Reshaping a minibinder for an HK97 gp10 family phage protein

The target is an HK97 gp10 family phage protein from unclassified Betaproteobacteria.

Target sequence: MINFEEKRAAAAAHIRRTVDEVLKVAQSARASAMVAGGSKPHVSISKQVSDLNDAYFRAMLSGIEFATRGHFDHGRESYGFTEWILRGRLVDVTVRAKQGDPG

Starting minibinder: MSLKELLEELAEADPKEAAEIFKRIEEYIKKAGSKEELEEIRRELEEARRENPRIRDFIDILFVNVAVLKKDFD

Structure prediction before any mutation:
Amino acid sequence: MINFEEKRAAAAAHIRRTVDEVLKVAQSARASAMVAGGSKPHVSISKQVSDLNDAYFRAMLSGIEFATRGHFDHGRESYGFTEWILRGRLVDVTVRAKQGDPG
Amino acid sequence: MSLKELLEELAEADPKEAAEIFKRIEEYIKKAGSKEELEEIRRELEEARRENPRIRDFIDILFVNVAVLKKDFD
């Protein structure tokens, strides 16, 4: 039987690993990322995209679902951006995409 | 369909098709049954990354996917 201290350490390591994997996906997609929160981290990711159907942007969302074993909601439009929220068991993730045409 | 063929389709896809092809590649990777198969997949991704600069960024995300799955076999 795993003692209490080992169980706590394993859970914390799993959370940290999950955060690191999410951050690596965001980095690979060249998105900005910030981590906040205490026992349940929240990763906030932002990226400017010319098209919300951009395959690279969608691959980032899919990769985050893969890393967290979770699913984003449908997306919620606001003025000038769209926001997706994934509420995972270990980690929450919010992705905010600003739709703009820089060129 | 082989991983090589999927990666070639990804390299030639228009932006909308590429998202669907990327998901098919993720499903292919999920079917790996051992660490050894995932390492073969990683080597194929490395080769495709060298040969197809256009899909480098997609492949960098897939490297994370492979690393995630390898933990399942530890």
């Amino acid at each position: 039987m795993i003692n209490f201290e080992e169980k706590r350490a394993a859970a914390a390591a799993h959370i940290r690993r999950t955060v690191d994997e999410v951050l690596k996906v965001a980095q690979s997609a060249r998105a900005s990322a910030m981590v906040a929160g205490g026992s349940k981290p929240h990763v906030s990711i932002s990226k400017q995209v010319s098209d919300l159907n951009d395959a690279y942007f969608r691959a980032m969302l899919s990769g985050i679902e893969f890393a967290t074993r979770g699913h984003f909601d449908h997306g919620r439009e606001s003025y000038g951006f769209t926001e997706w929220i994934l509420r995972g068991r270990l980690v929450d993730v919010t992705v905010r995409a600003k739709q703009g045409d820089p060129g | 369909m082989s991983l090589k063929e999927l990666l070639e389709e990804l390299a030639e896809a228009d932006p909308k098709e590429a998202a669907e092809i990327f998901k098919r590649i993720e499903e292919y990777i999920k079917k790996a049954g051992s660490k050894e198969e995932l390492e073969e997949i990683r080597r194929e991704l490395e080769e495709a990354r060298r040969e197809n600069p256009r899909i480098r960024d997609f492949i960098d995300i897939l490297f994370v996917n492979v690393a995630v799955l390898k933990k399942d076999f530890d």

All structures and outcomes here are computed predictions, not experimental measurements.

Q: Is the binder predicted to bind better with E26F and F58L?

A: No, worse, so the starting design stays. Originally, Glu26 in binder helix 2 hydrogen-bonds to target Ser62 and touches Phe66, while Phe58 in helix 4 rests against target Ala55, Tyr56 and Ala59. The new design cannot be placed reliably, and either change could be responsible.

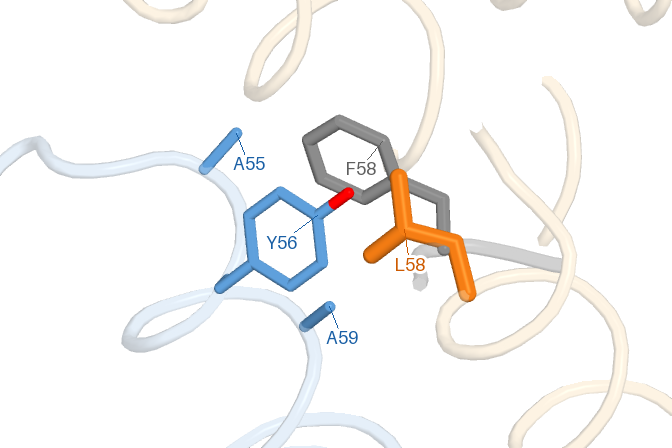
F58L beside target Ala55, Tyr56 and Ala59, with the old side chain gray, the new one orange and target residues blue. Dashes in these pictures mark polar contacts in a single prediction; the text counts only contacts that most of the models share.

Q: Would adopting D57G and K71R in helix 4 improve our predicted hit?

A: Yes, and this becomes the best design so far. Gly57 gives up aspartate's salt bridge to target Arg30 and only grazes Ser28 and Tyr56. Arg71, like the lysine, sits near the target's positive Arg17, but now lies against it and forms a salt bridge with Glu21. That pairing may help, though the two changes share the credit.

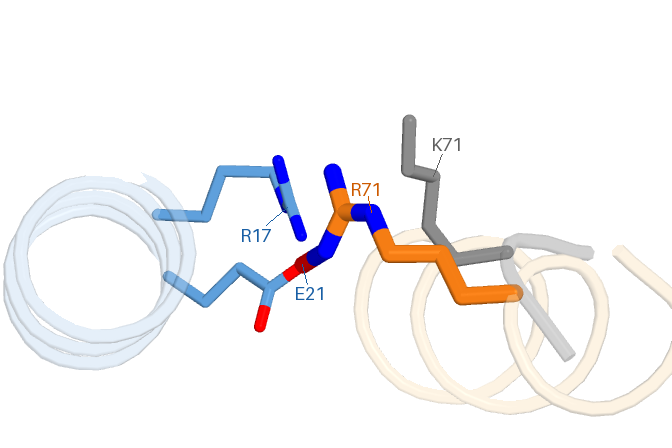
K71R with target Arg17 and Glu21.

Q: If E26Y and V68L went in, would the modelled complex be more or less stable?

A: Much less stable, and both are dropped. Tyrosine replaces the glutamate bonded to target Ser62, and leucine enlarges a helix 4 valine that touches target Glu21 and Ala67. Crowding is conceivable, but no dependable binding arrangement emerges to check.

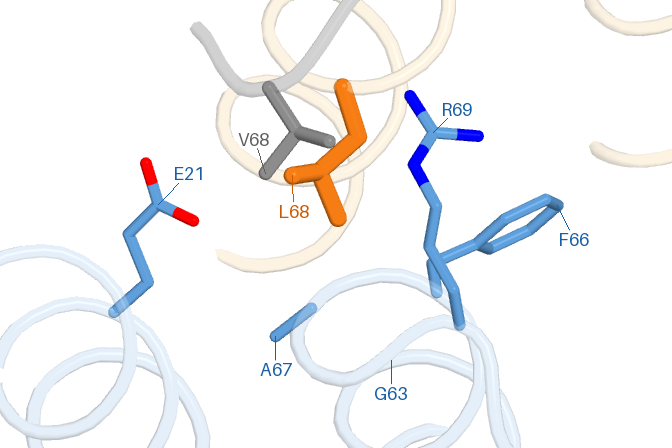
V68L among target Glu21, Gly63, Phe66, Ala67 and Arg69.

Q: Is binding predicted to improve with F58D?

A: No, it gets far worse. The binder's ring had covered target Ala55, Tyr56 and Ala59, and without it the placement becomes uncertain. A small, charged aspartate is probably a poor match for this largely nonpolar patch.

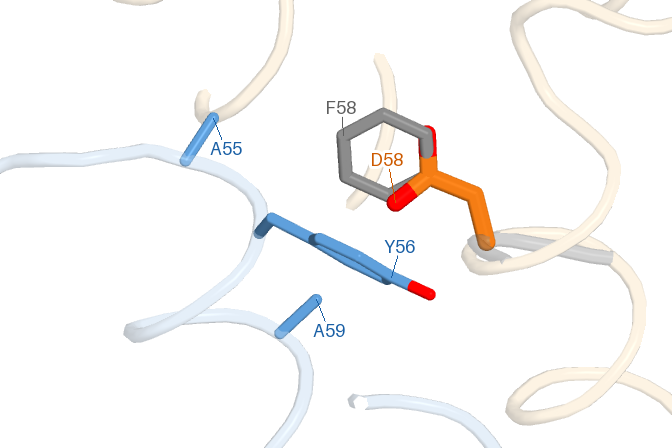
F58D overlaid on the earlier design's pose, near target Ala55, Tyr56 and Ala59.

Q: Would swapping the best design so far for the I61R version be a predicted improvement?

A: No, a large setback. Ile61, in binder helix 4, nestles among target Val25, Tyr56 and Ala59. Arginine yields no trustworthy complex, plausibly because burying its charge among these hydrophobic groups is costly.

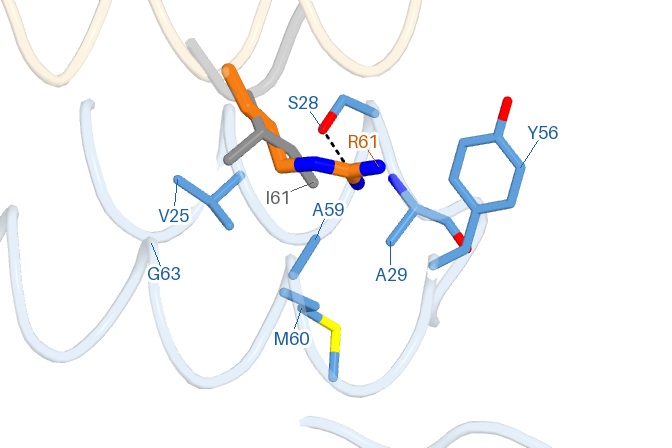
I61R with target neighbors including Val25, Tyr56 and Ala59.

Q: With V64E, would the computed complex be more or less stable?

A: Less stable. Val64 in binder helix 4 touches target Glu21, Lys24 and Val25. Glutamate keeps the latter two contacts but makes no salt bridge with the lysine. A negative charge near Glu21 and the oily Val25 is a likely drawback.

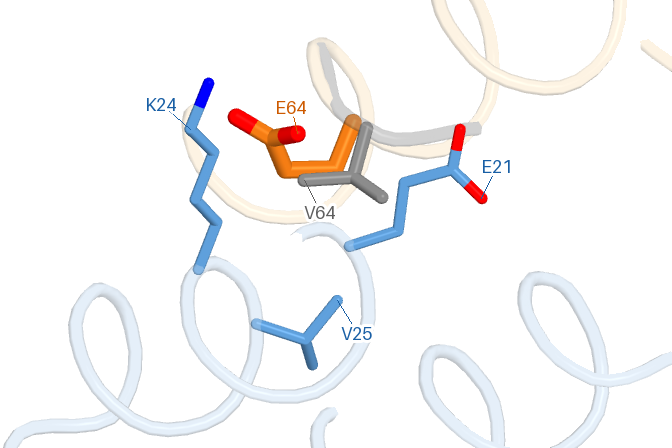
V64E beside target Glu21, Lys24 and Val25.

Q: Does the binder have better predicted binding with A19F?

A: Yes, far better, making this the best design so far. Ala19 in helix 2 reaches only target Ala55, whereas phenylalanine also spreads across Arg58, Ala59 and Ser62. The ring appears to fill space that a methyl group left empty. Binder Lys23 also gains a hydrogen bond to target Ser62.

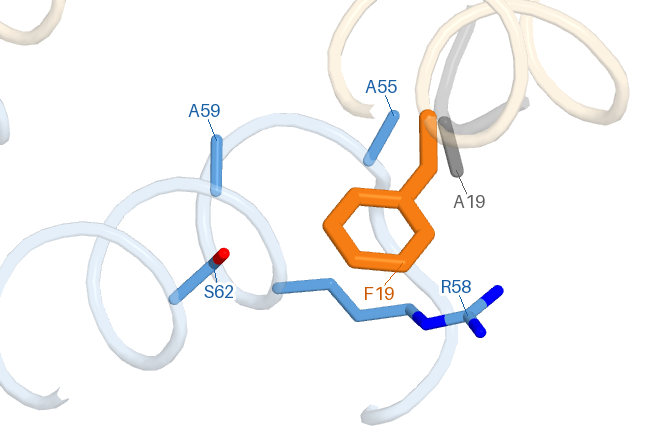
A19F against target Ala55, Arg58, Ala59 and Ser62.

Q: Would V68L on its own improve our predicted hit?

A: No, it is a major setback. Binder Val68 fits against target Glu21, Phe66 and Ala67, and leucine loses the Phe66 contact. Both are hydrophobic, so shape probably matters here, with compact valine fitting best.

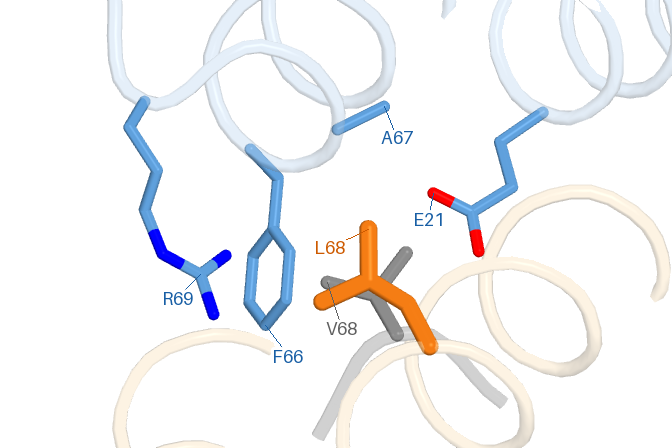
V68L near target Glu21, Phe66, Ala67 and Arg69.

Q: If F22G and K30Q went into helix 2, would the modelled complex gain or lose stability?

A: It would lose a great deal. Binder Phe22 had met target Ala59, and Lys30 had lain against target Phe66. The new design has no reliable placement. Glycine removes a ring and tends to loosen helices, making it a suspect, although it is not tested alone.

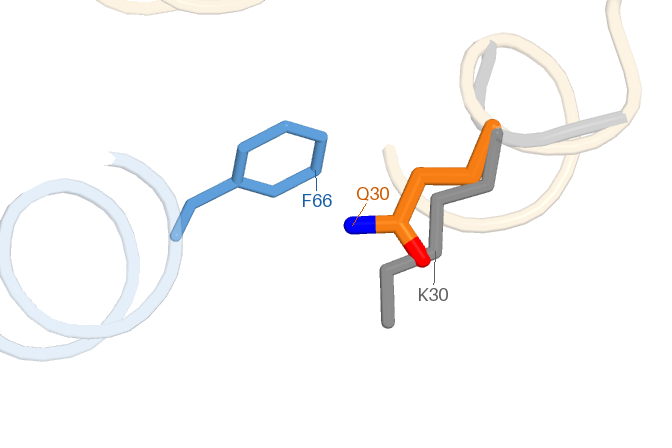
K30Q overlaid on the earlier design's pose, beside target Phe66.

Q: Is the binder expected to bind better with K23E?

A: No, about the same, so Lys23 stays. Glutamate at this helix 2 position loses the hydrogen bond to target Ser62 and finds no lasting partner, while binder Val68 slips off target Glu21. Neither contact seems essential, suggesting that the gain from A19F comes mainly from the ring itself.

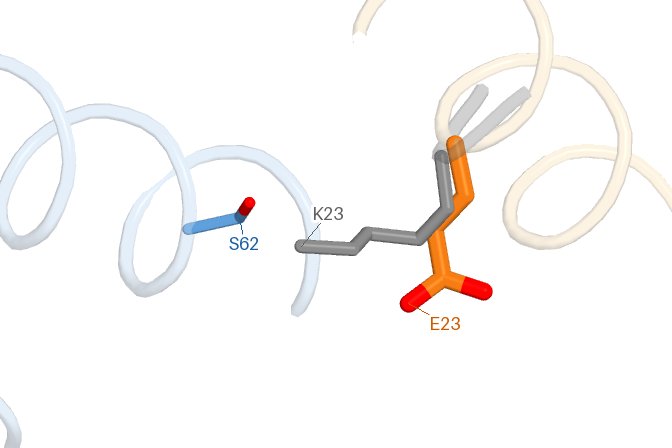
K23E near target Ser62.

Q: Would switching to E20D and N65Q be a predicted improvement?

A: No, it is a lateral move and is not kept. Shortening Glu20 in binder helix 2 ends a faint contact with target Arg58, while Gln65 in helix 4 meets target Phe66 as asparagine did. Binder Lys23 again loses target Ser62, and Val68 loses Glu21, at little apparent cost.

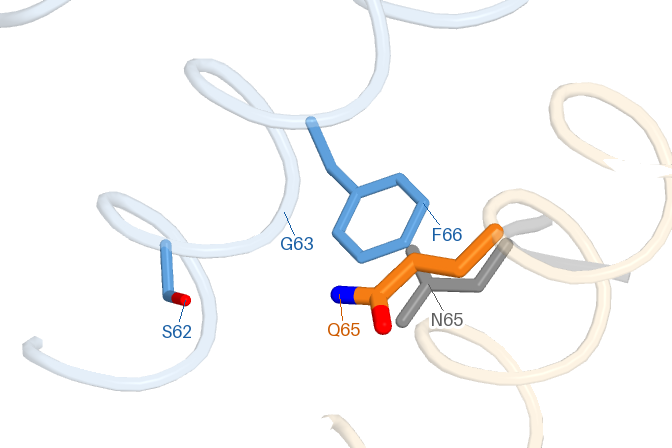
N65Q with target Ser62, Gly63 and Phe66.

Q: Would V64I and N65D make the computed complex more or less stable?

A: About equally stable, and neither is kept. Binder Ile64 holds target Lys24 and Val25 but loses Glu21, and Asp65 still touches target Phe66. Binder Arg71 also ends up near the target's like-charged Arg69. Since Ile64 and Glu64 lose the same contact, the earlier penalty more likely reflects glutamate's charge.

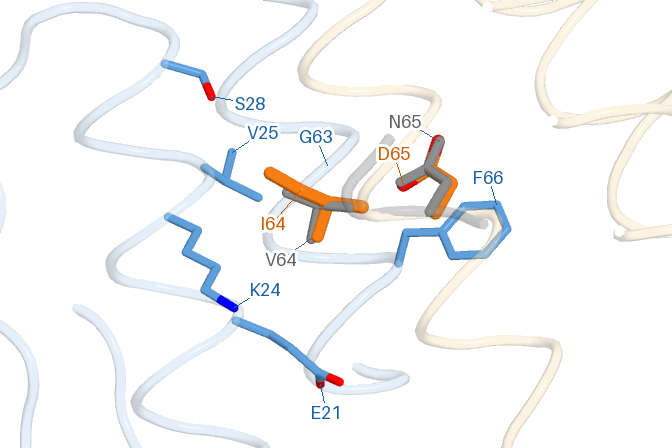
V64I and N65D with target residues including Glu21, Lys24, Val25 and Phe66.

Q: Is predicted binding better with D60E and L69P in helix 4?

A: No, worse. Either acid at binder position 60 only brushes target Ser28. Proline loses leucine's contact with target Phe66 and may distort the helix, since it lacks a backbone NH. That makes it the likelier cause, and an added contact between binder Glu26 and target Ser62 does not compensate.

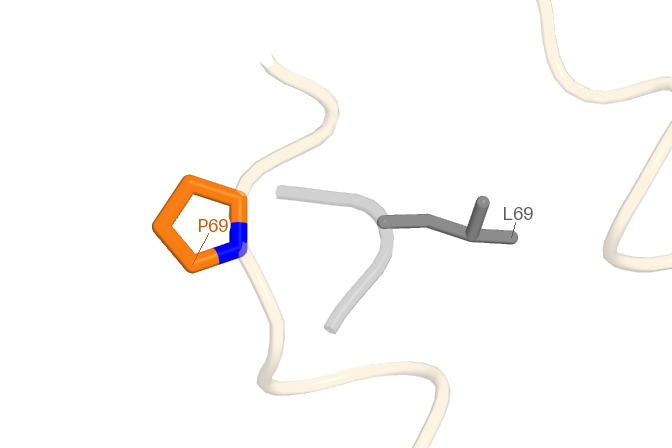
L69P with the old binder overlaid on the new pose and no target residue close enough to draw.

Q: Would trading the best design so far for one with E20P and F22D improve our predicted hit?

A: No, it is a severe setback. Binder Pro20 loses the faint contact with target Arg58, Asp22 hardly reaches the target Ala59 that phenylalanine covered, and binder Arg71 approaches target Arg69. Both a proline in helix 2 and a charge replacing a ring could do harm.

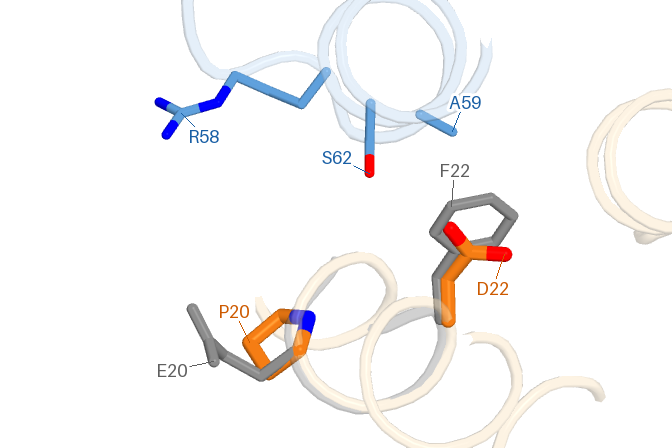
F22D and E20P near target Arg58, Ala59 and Ser62.

Q: If F19A and E26Q went in, would the modelled complex be more or less stable?

A: Less stable. Binder Ala19 once more reaches only target Ala55. Gln26 hydrogen-bonds to both the side chain and backbone of target Ser62, and binder Asn65 bonds to the backbone of target Gly63. However, binder Lys23 loses target Ser62, and Val68 loses Phe66. The extra hydrogen bonds apparently cannot replace the lost nonpolar contact.

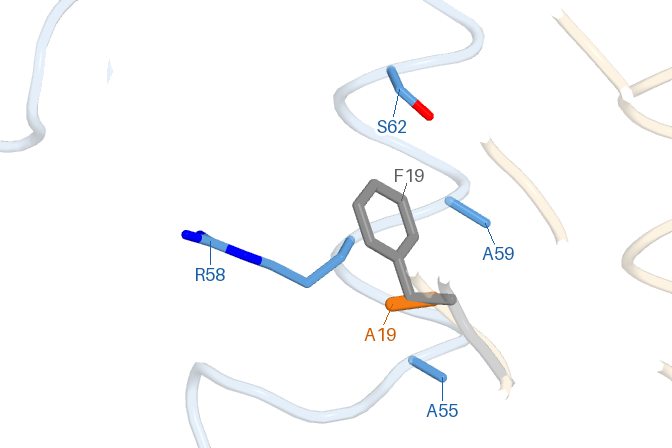
F19A beside target Ala55, Arg58, Ala59 and Ser62.

Q: Is the binder predicted to bind better with V68K?

A: No, worse. Lysine keeps valine's contacts with target Glu21, Phe66 and Ala67, adding a salt bridge to Glu21 and a hydrogen bond to the Ala67 backbone. But it brings positive charge near target Arg69 and, like leucine, may be too long for the site.

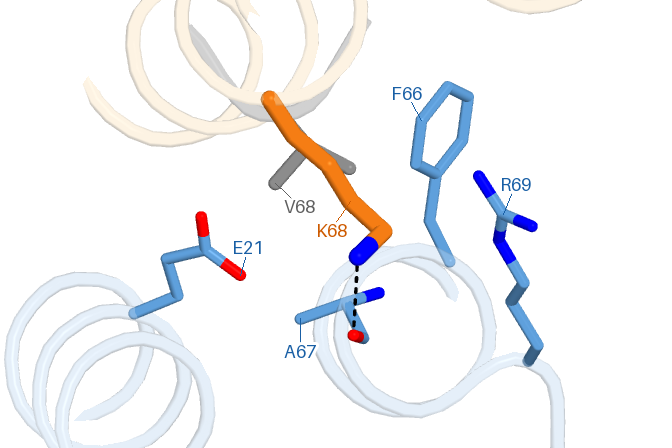
V68K among target Glu21, Phe66, Ala67 and Arg69.

Q: Would adopting K30R and N65A improve our predicted hit?

A: Yes, and this becomes the best design so far. Both binder positions touch target Phe66 before and after, so the contacts do not explain the gain. Arginine can stack on aromatic rings and alanine favors helices, but neither change is tested alone.

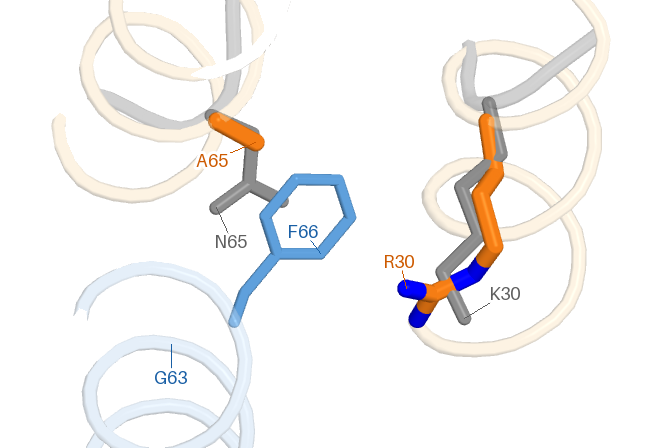
N65A and K30R near target Gly63 and Phe66.

Q: With L69I, would the computed complex be more or less stable?

A: About equally stable, so Leu69 stays. Isoleucine preserves the contact with target Phe66, and binder Glu26 settles against target Ser62. Either branched hydrophobic side chain seems to serve here.

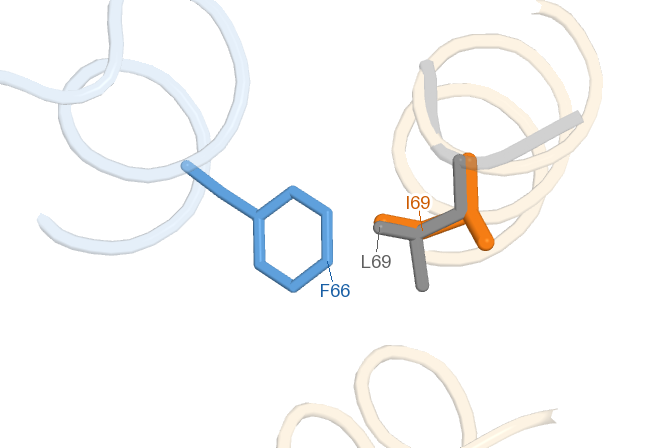
L69I beside target Phe66.

Q: Is binding predicted to improve with D72L?

A: No, it is about the same, and Asp72 stays. Near the end of binder helix 4, leucine trades a salt bridge with target Arg69 for nonpolar contact with the same residue. The two interactions may be of similar worth.

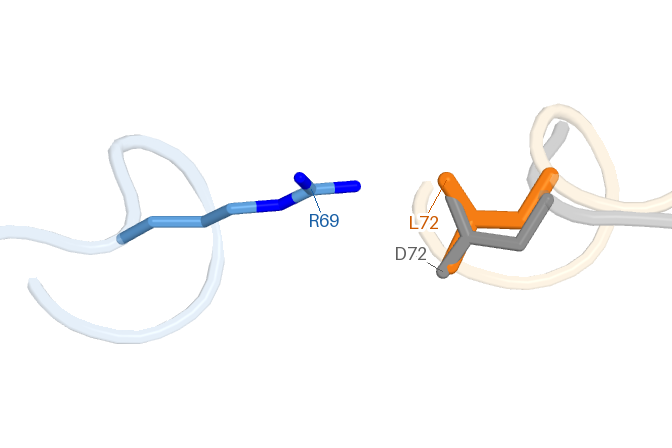
D72L next to target Arg69.

The best design overall carries A19F, K30R, D57G, N65A and K71R. It has a confidently modelled interface and is predicted to bind far better than the starting design.

Final minibinder: MSLKELLEELAEADPKEAFEIFKRIEEYIRKAGSKEELEEIRRELEEARRENPRIRGFIDILFVAVAVLKRDFD

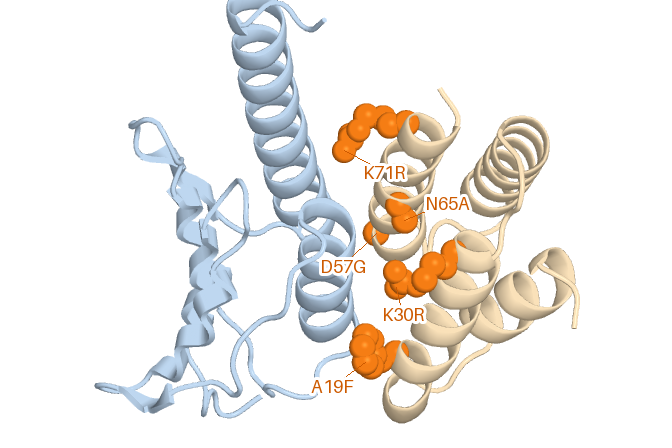
The final complex, with the target pale blue, the binder pale orange and side chains that differ from the start as orange spheres.

The predictions favor a binder that covers the target's nonpolar surface using helices 2 and 4. Around target Ala55 and Ala59, that means aromatic rings at binder positions 19 and 58, and probably 22, with Phe19 the clearest single gain. Binder Ile61 and a branched hydrophobic residue at 64 extend the cover to target Val25.

Around target Phe66, they favor compact valine at binder position 68, leucine or isoleucine at 69, and Arg30 together with Ala65. Binder Glu26 supplies a hydrogen bond to target Ser62, and Arg71, favored together with Gly57, pairs with target Glu21. Binder positions 23 and 72 look more forgiving.

The predictions argue against charges at binder positions 58, 61 and 64, longer side chains at 68, and probably aromatic rings at 26 and proline or glycine within helix 2, as well as proline at 69. On this target, extra polar bonds seem a poor substitute for a close hydrophobic fit.